# Nanobody variants against the bacillithiol system protein YtxJ

The target was the bacillithiol system protein YtxJ from Luteitalea, possibly a single domain of it.

Target sequence: MRVLTSLDALEAALASAASDPVLFFKHSETCGMSLQAHEEMRDLVADPEWPVPVYLVSVQASRPVSNAMAARFGVRHASPQVLLVRDGAVQWHTSHLAITVGAIHAAVNA

Starting nanobody, numbered sequentially rather than by an antibody scheme: QVQLQESGGGLVQAGGSLRLSCAASGNSISRYTMGWYRQAPGKEREFVAAISRRGSAGYADSVKGRFTISRDNAKNTVYLQMNSLKPEDTAVYYCASGYNKYWGQGTQVTVSS

Structure prediction before any mutation:
Amino acid sequence: MRVLTSLDALEAALASAASDPVLFFKHSETCGMSLQAHEEMRDLVADPEWPVPVYLVSVQASRPVSNAMAARFGVRHASPQVLLVRDGAVQWHTSHLAITVGAIHAAVNA
Amino acid sequence: QVQLQESGGGLVQAGGSLRLSCAASGNSISRYTMGWYRQAPGKEREFVAAISRRGSAGYADSVKGRFTISRDNAKNTVYLQMNSLKPEDTAVYYCASGYNKYWGQGTQVTVSS
Repeated sequence: MRVLTSLDALEAALASAASDPVLFFKHSETCGMSLQAHEEMRDLVADPEWPVPVYLVSVQASRPVSNAMAARFGVRHASPQVLLVRDGAVQWHTSHLAITVGAIHAAVNA
Repeated sequence: QVQLQESGGGLVQAGGSLRLSCAASGNSISRYTMGWYRQAPGKEREFVAAISRRGSAGYADSVKGRFTISRDNAKNTVYLQMNSLKPEDTAVYYCASGYNKYWGQGTQVTVSS
């Protein structure tokens, strides 16, 4: 997973994903549900065939980035939260205990 | 390289159950997300279910609550338990690795009314 810590990095990630999907993962280091979601996301990218970039945003360490994502995507903030973005638009999102490898796999292949 | 072989398909009456198996050879599946897909005549291949290396599962809405994907890494095998079968479930079912690099040849499932 690639960590986003600035607004410039967020815009670069969006530009690089214009025609290809990307995933954004908002993570809170102090939330138990976020720790479980983090393990799911690590398991997702550990598959050697996984081709979709995953960008991690720490809600506490990078709050301006987290706020900018909510404003830019028009999706209400949640923590933990995963968003699938293609062509500059959120195609799918989920949060909390619904963040699983299986759910993300289903969304990417929909 | 992983070779995948499905089995367990057949003819079943609506409301019935089938269990599909996907035996892998050539390499371990323990590091891959594994999935099931299906293709009905005249339709595009569609996602059915996937299971992570650690057993976290996801399902297409059309099968949720009726189908269960599982894996046995020691036997290098993935399963699809299909309950409450409907005629709409009639298709060739394919086992695939994570992002669909490796595919089986498929097994026919036919659900009669």

All structures and binding outcomes described here were computed, and none was measured.

## 1. S56D and A57S

The first variant changed two neighbouring CDR2 residues of the starting nanobody, which had no reliable pose and hence no assignable contacts. It was predicted to bind worse. Its placement was also uncertain, leaving the cost of the added charge and hydroxyl unexplained.

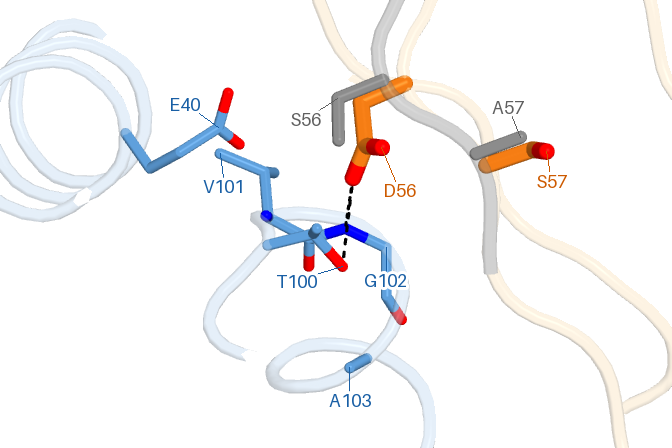
S56D and A57S with target E40 and T100 to A103; in close-ups, old side chains are gray, new ones orange and target residues blue. Only one of the repeated predictions is pictured each time, with dashes for its possible hydrogen bonds; the text counts only contacts that most of the models share.

## 2. Y99D

The binder's CDR3 tyrosine, which had no established partner, became a small, acidic aspartate. The prediction classed this edit as affinity-reducing. No dependable pose emerged to separate the loss of the ring from the gain of a charge.

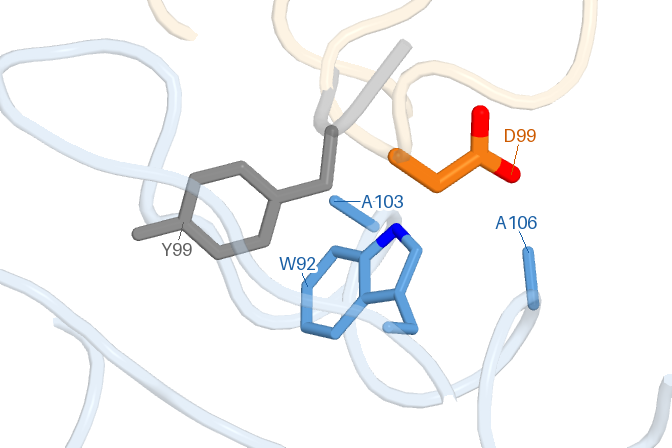
Y99D with target W92, A103 and A106, the old binder superimposed on the new pose.

## 3. T33K

In CDR1, T33, likewise without known contacts, gave way to a long, positively charged lysine. Carrying T33K, the binder was predicted to bind worse than the current lead, still the starting design. It remained unplaced, so no structural cause could be given.

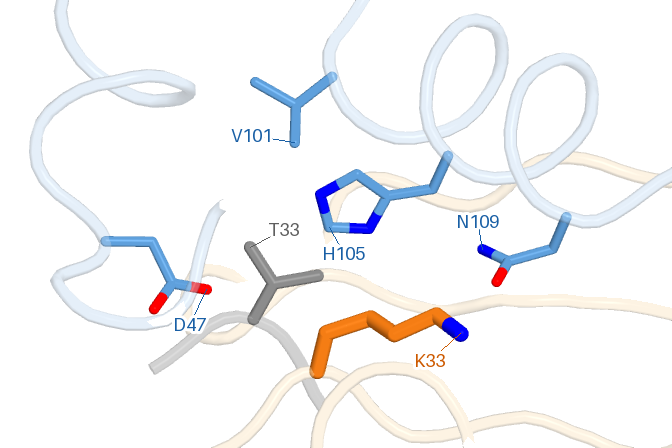
T33K with target D47, V101, H105 and N109.

## 4. Y99S

Serine kept a hydroxyl at binder position 99 but removed the ring, whose contacts were undefined. The predicted consequence for complex formation was a loss. The pose stayed unresolved, although the agreement with Y99D suggested that small polar residues were poor substitutes here.

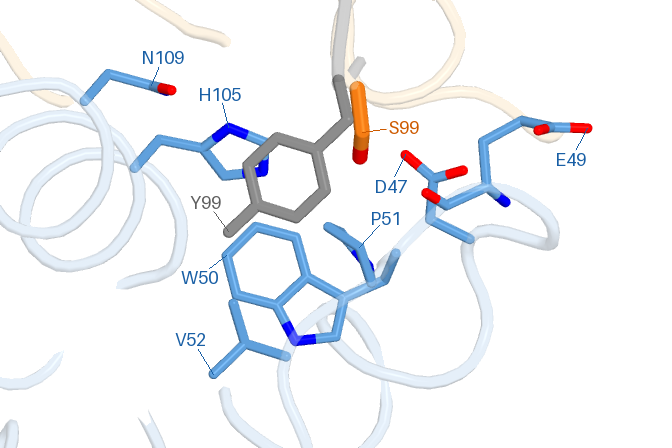
Y99S with target D47, E49 to V52, H105 and N109.

## 5. G98L and Y99S

The same serine was combined with leucine in place of the adjacent CDR3 glycine, which also lacked assigned contacts. Modelled target engagement was reduced relative to the current lead, again without a credible pose. Since Y99S was unfavourable alone, little could be concluded about leucine.

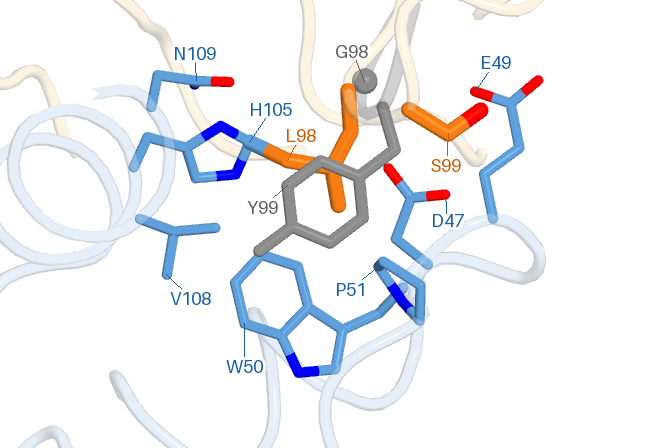
G98L and Y99S with target D47, E49 to P51, H105, V108 and N109.

## 6. Y99H

This edit exchanged the still unplaced CDR3 tyrosine for a smaller aromatic residue. The prediction indicated probably no real difference in affinity, and the starting design remained the current lead. Although no firm pose appeared, histidine fared better than aspartate or serine, hinting that a ring was useful here.

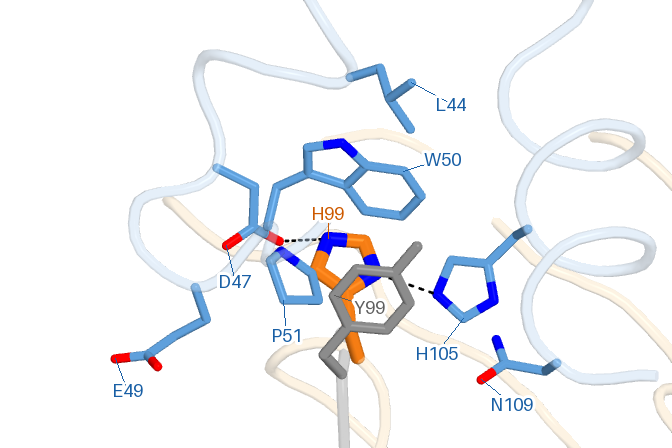
Y99H with target L44, D47, E49 to P51, H105 and N109.

## 7. Y32T and S56G

Two binder residues without defined partners were made smaller, Y32 in CDR1 and S56 in CDR2. The variant was predicted to bind far better and became the current lead.

A reliable pose now appeared, in which G56 formed a backbone-to-backbone hydrogen bond with target G102, while T32 made no lasting contact. Glycine has no side chain and adopts conformations difficult for other residues, so it may have let CDR2 approach the target helix closely. Removing the bulky tyrosine could also have helped, and neither edit was tested alone.

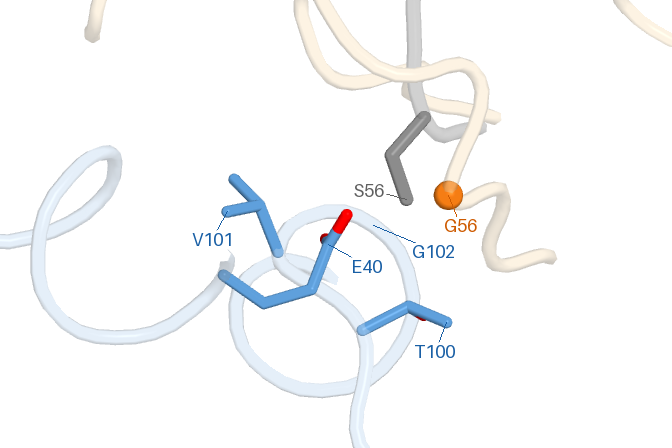
S56G with target E40, T100, V101 and G102.

## 8. T33M

In the current lead, CDR1 residue T33 rested against V101 and H105 of a target helix. Its replacement by methionine was classed as reducing predicted affinity. M33 retained only the V101 contact. As lysine had also fared poorly, a long, flexible side chain may have been ill suited to this position.

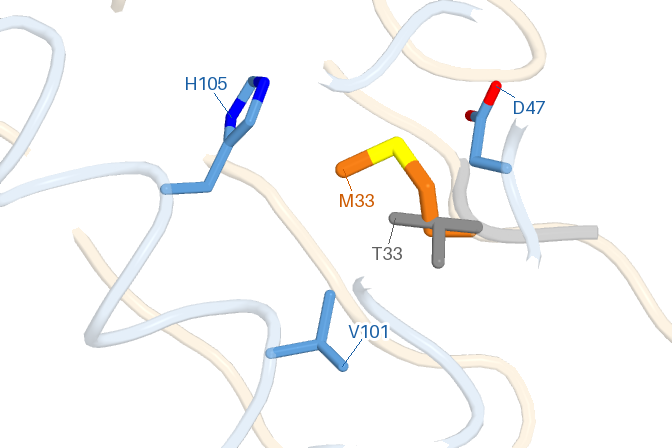
T33M with target D47, V101 and H105.

## 9. G56L and Y59V

These CDR2 edits replaced the glycine bonded to target G102 and a tyrosine that only grazed target A106. Carrying both, the binder was predicted to bind far worse than the current lead, and it lost its defined pose. Leucine may have obstructed the close backbone approach, though a contribution from Y59V could not be excluded.

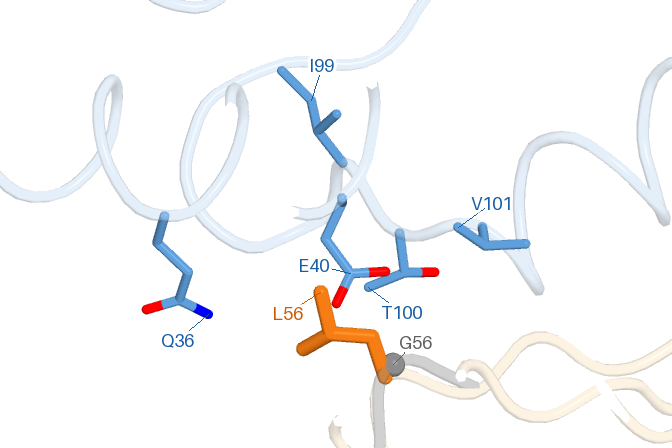
G56L with target Q36, E40 and I99 to V101, the variant superimposed on the earlier design's pose.

## 10. R54H and G58Q

In CDR2, R54 lay against target E39 and D43 and formed salt bridges with both, while G58 brushed target G102 and A103. The predicted consequence of the two edits was a large loss in complex formation, with no trustworthy pose. Histidine, shorter and mostly uncharged, would be a poor partner for these acidic helix residues, but glutamine may also have crowded the interface.

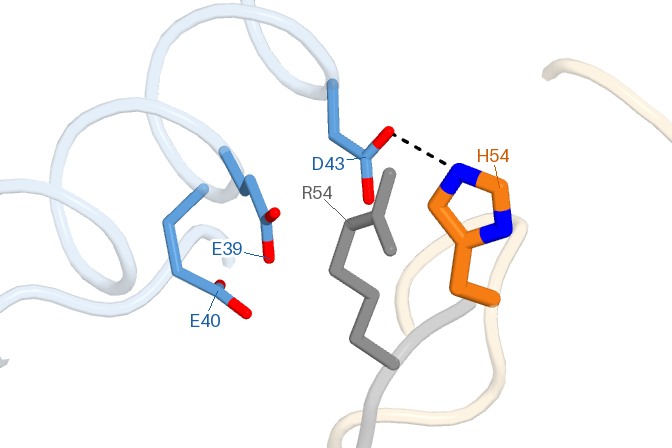
R54H with target E39, E40 and D43.

## 11. S52K

The small CDR2 residue S52, which sat against target V101, became lysine. Modelled engagement fell far below that of the current lead, and the binder could no longer be placed. Despite the acidic target residues nearby, there was probably too little room for so long a side chain.

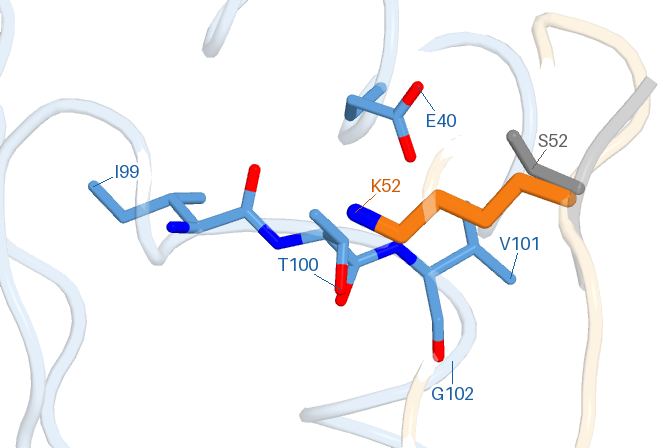
S52K with target E40 and I99 to G102, the variant superimposed on the earlier design's pose.

## 12. R54K

This edit kept the positive charge of the CDR2 arginine that bridged target E39 and D43. The prediction pointed to a large loss in affinity, and no stable pose remained. Charge alone was apparently insufficient. Arginine's flat guanidinium group reaches farther and offers more hydrogen bonds than lysine's amine, which could explain its advantage between two carboxylates.

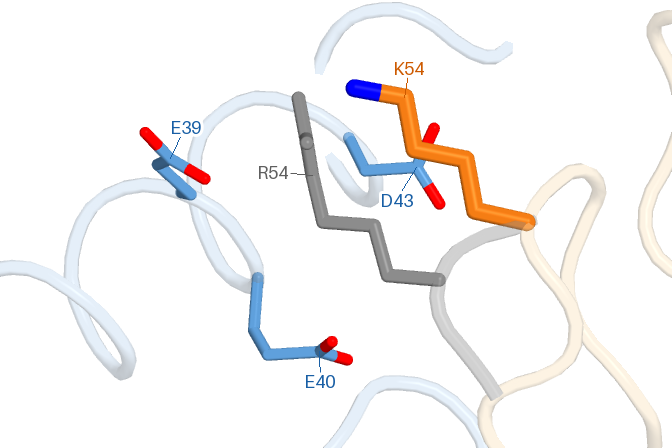
R54K with target E39, E40 and D43.

## 13. G98R

Arginine was introduced at CDR3 residue G98, which had made only slight contact with target D47. The variant was predicted to bind better and became the current lead.

R98 formed salt bridges with target D47 and E49 and lay against P48, while the binder's K101 gained its own salt bridge to E49. The improvement probably came from placing a long, positive side chain beside an acidic loop that glycine had left largely unengaged.

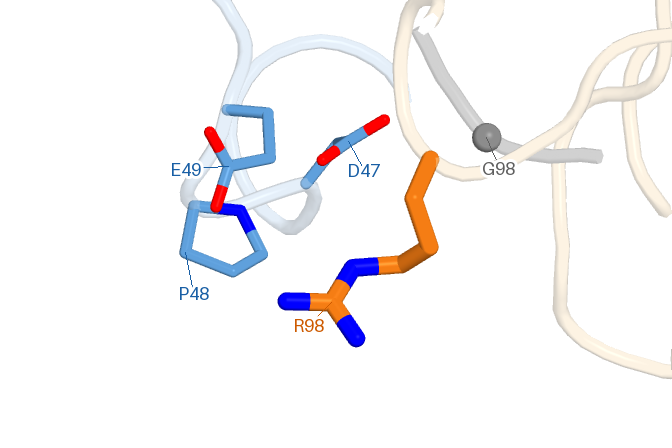
G98R with target D47, P48 and E49.

## 14. R54K and Y99L

Lysine again replaced the arginine paired with target E39 and D43, this time alongside leucine at binder position 99. Y99 had packed against target E49, W50, P51 and H105, with a hydrogen bond to N109 and another from its backbone to D47. The pair was classed as strongly affinity-reducing in the prediction, and the pose was lost. R54K alone had done as much earlier, so the effect of leucine could not be judged.

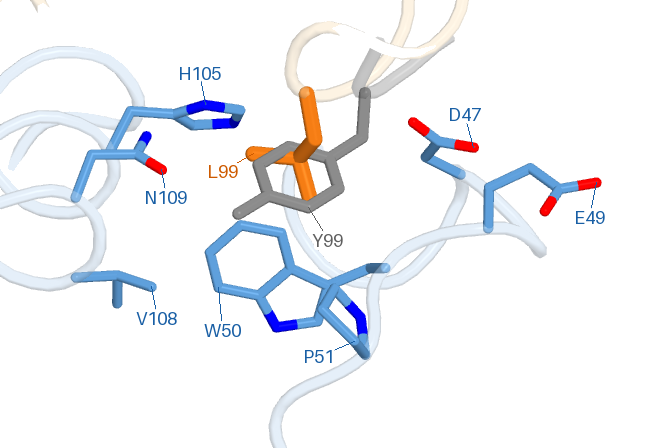
Y99L with target D47, E49 to P51, H105, V108 and N109.

## 15. A50S and G58H

In CDR2, A50 packed against target H105, and G58 lightly touched target G102, A103 and A106. Carrying serine and histidine at these positions, the binder was predicted to bind far worse and had no convincing pose. As with G58Q, added bulk may have pushed the loop off the helix, although the more polar residue at position 50 could also have been responsible.

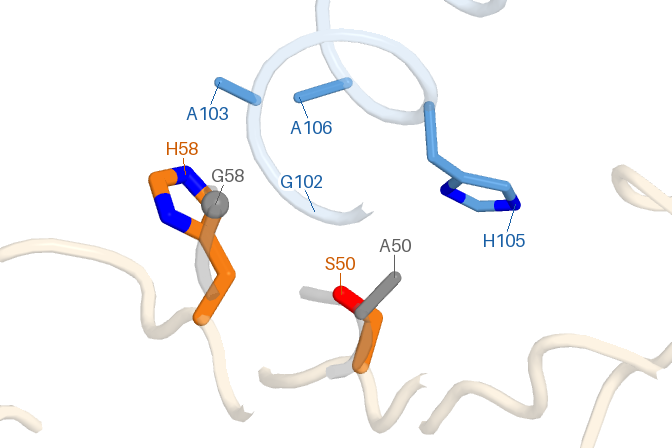
A50S and G58H with target G102, A103, H105 and A106.

## 16. G56L and Y99W

This variant enlarged both the CDR2 glycine bonded to target G102 and the CDR3 tyrosine lying between the target's D47 to P51 loop and H105. The computed consequence for complex formation was a large loss, leaving no settled pose. Both variants containing G56L had now behaved this way, which cast suspicion on leucine without isolating it or clearing tryptophan.

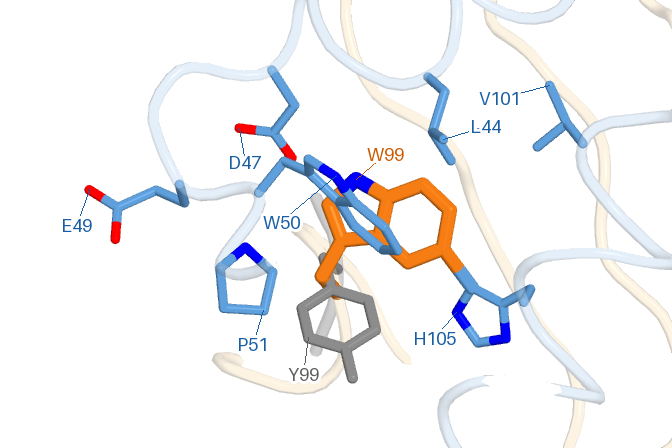
Y99W with target L44, D47, E49 to P51, V101 and H105.

## 17. A50Y and K101H

The edits replaced the binder's A50, which contacted target H105, and its CDR3 residue K101, which formed a salt bridge with target E49. Predicted engagement was greatly reduced relative to the current lead, and the placement became uncertain. Tyrosine may have overfilled a space suited to alanine, and histidine would be unlikely to sustain the salt bridge. The two effects could not be separated.

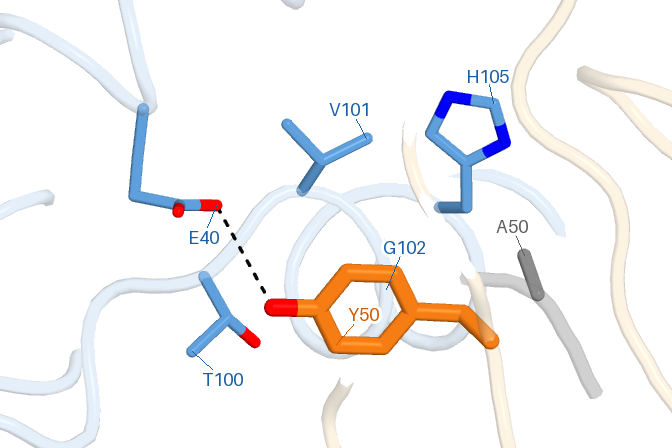
A50Y with target E40, T100 to G102 and H105.

## 18. G56H

Here the CDR2 glycine whose backbone bonded to target G102 was changed on its own. The prediction indicated a loss in affinity, though a pose was retained.

H56 gave up the G102 bond, hydrogen-bonded to target E40 and packed against E40 and T100. The binder's R53 and R54 gained salt bridges to target D43 and E40, respectively, but R54 lost its packing against E39 and D43, and binder S52 lost a hydrogen bond to E40. The loop apparently accommodated a side chain by rearranging, and the new interactions did not seem to compensate for the original fit.

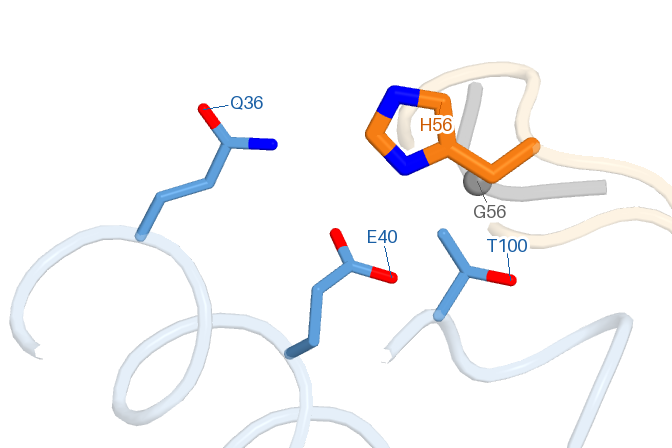
G56H with target Q36, E40 and T100.

## 19. T33N and S52G

In CDR1, T33 had contacted target V101 and H105, while S52 in CDR2 had packed against V101 and hydrogen-bonded to target E40. The variant replacing both was predicted to bind better and became the current lead.

N33 kept the V101 contact and, although it no longer packed against H105, formed a hydrogen bond to the backbone of target D43. G52 only grazed V101 and lacked the E40 bond. The compact amide may have supplied a better-placed polar contact, or glycine may have eased the fit of CDR2; neither edit could be credited alone.

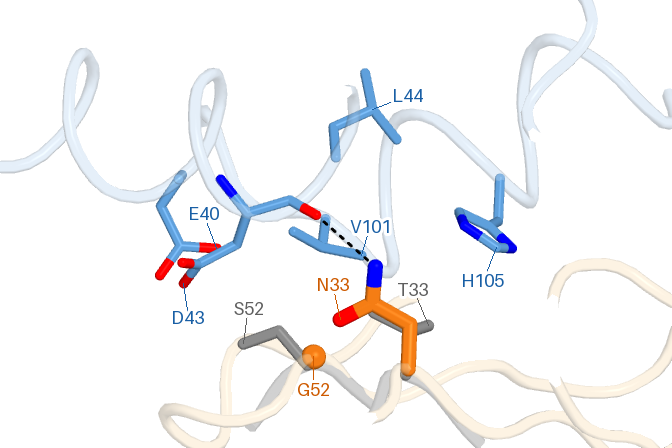
T33N and S52G with target E40, D43, L44, V101 and H105.

## The final design and the preferences of the target

The best design carried Y32T, T33N, S52G, S56G and G98R. It had a confidently modelled interface and was predicted to bind far better than the starting nanobody.

Final sequence: QVQLQESGGGLVQAGGSLRLSCAASGNSISRTNMGWYRQAPGKEREFVAAIGRRGGAGYADSVKGRFTISRDNAKNTVYLQMNSLKPEDTAVYYCASRYNKYWGQGTQVTVSS

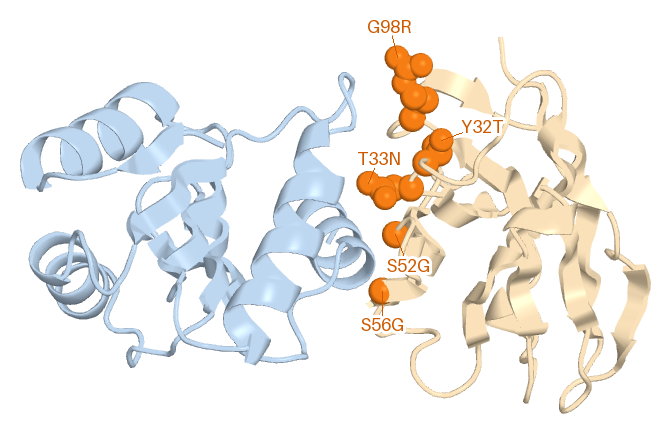
The final complex, with the target pale blue, the binder pale orange and side chains differing from the start as orange spheres.

The predictions favour positive side chains opposite two acidic patches. At target E39 and D43, they favour arginine specifically at binder position 54, which finally packed against both and kept the D43 salt bridge, with R53 alongside. At the target's D47 to E49 loop, they favour binder R98, supported by K101. Next to these, binder Y99 spanned the loop and target H105, and an aromatic residue appears preferable there, although the single edits were tested only before a pose emerged.

Along the target helix beginning at V101, the predictions favour small residues and backbone contact. Binder G56 bonded to target G102 and the backbone of A57 to target T100, while binder A50 and framework F47 packed against target H105, with F47 also reaching A106 and N109. A compact polar residue at binder position 33, paired with glycine at 52, suited the surface around target V101.

The predictions argue against long side chains at binder positions 33 and 52, against replacing G56, and against even the conservative R54K. Added bulk at positions 50 and 58 also appears unfavourable, though that evidence came only from paired edits.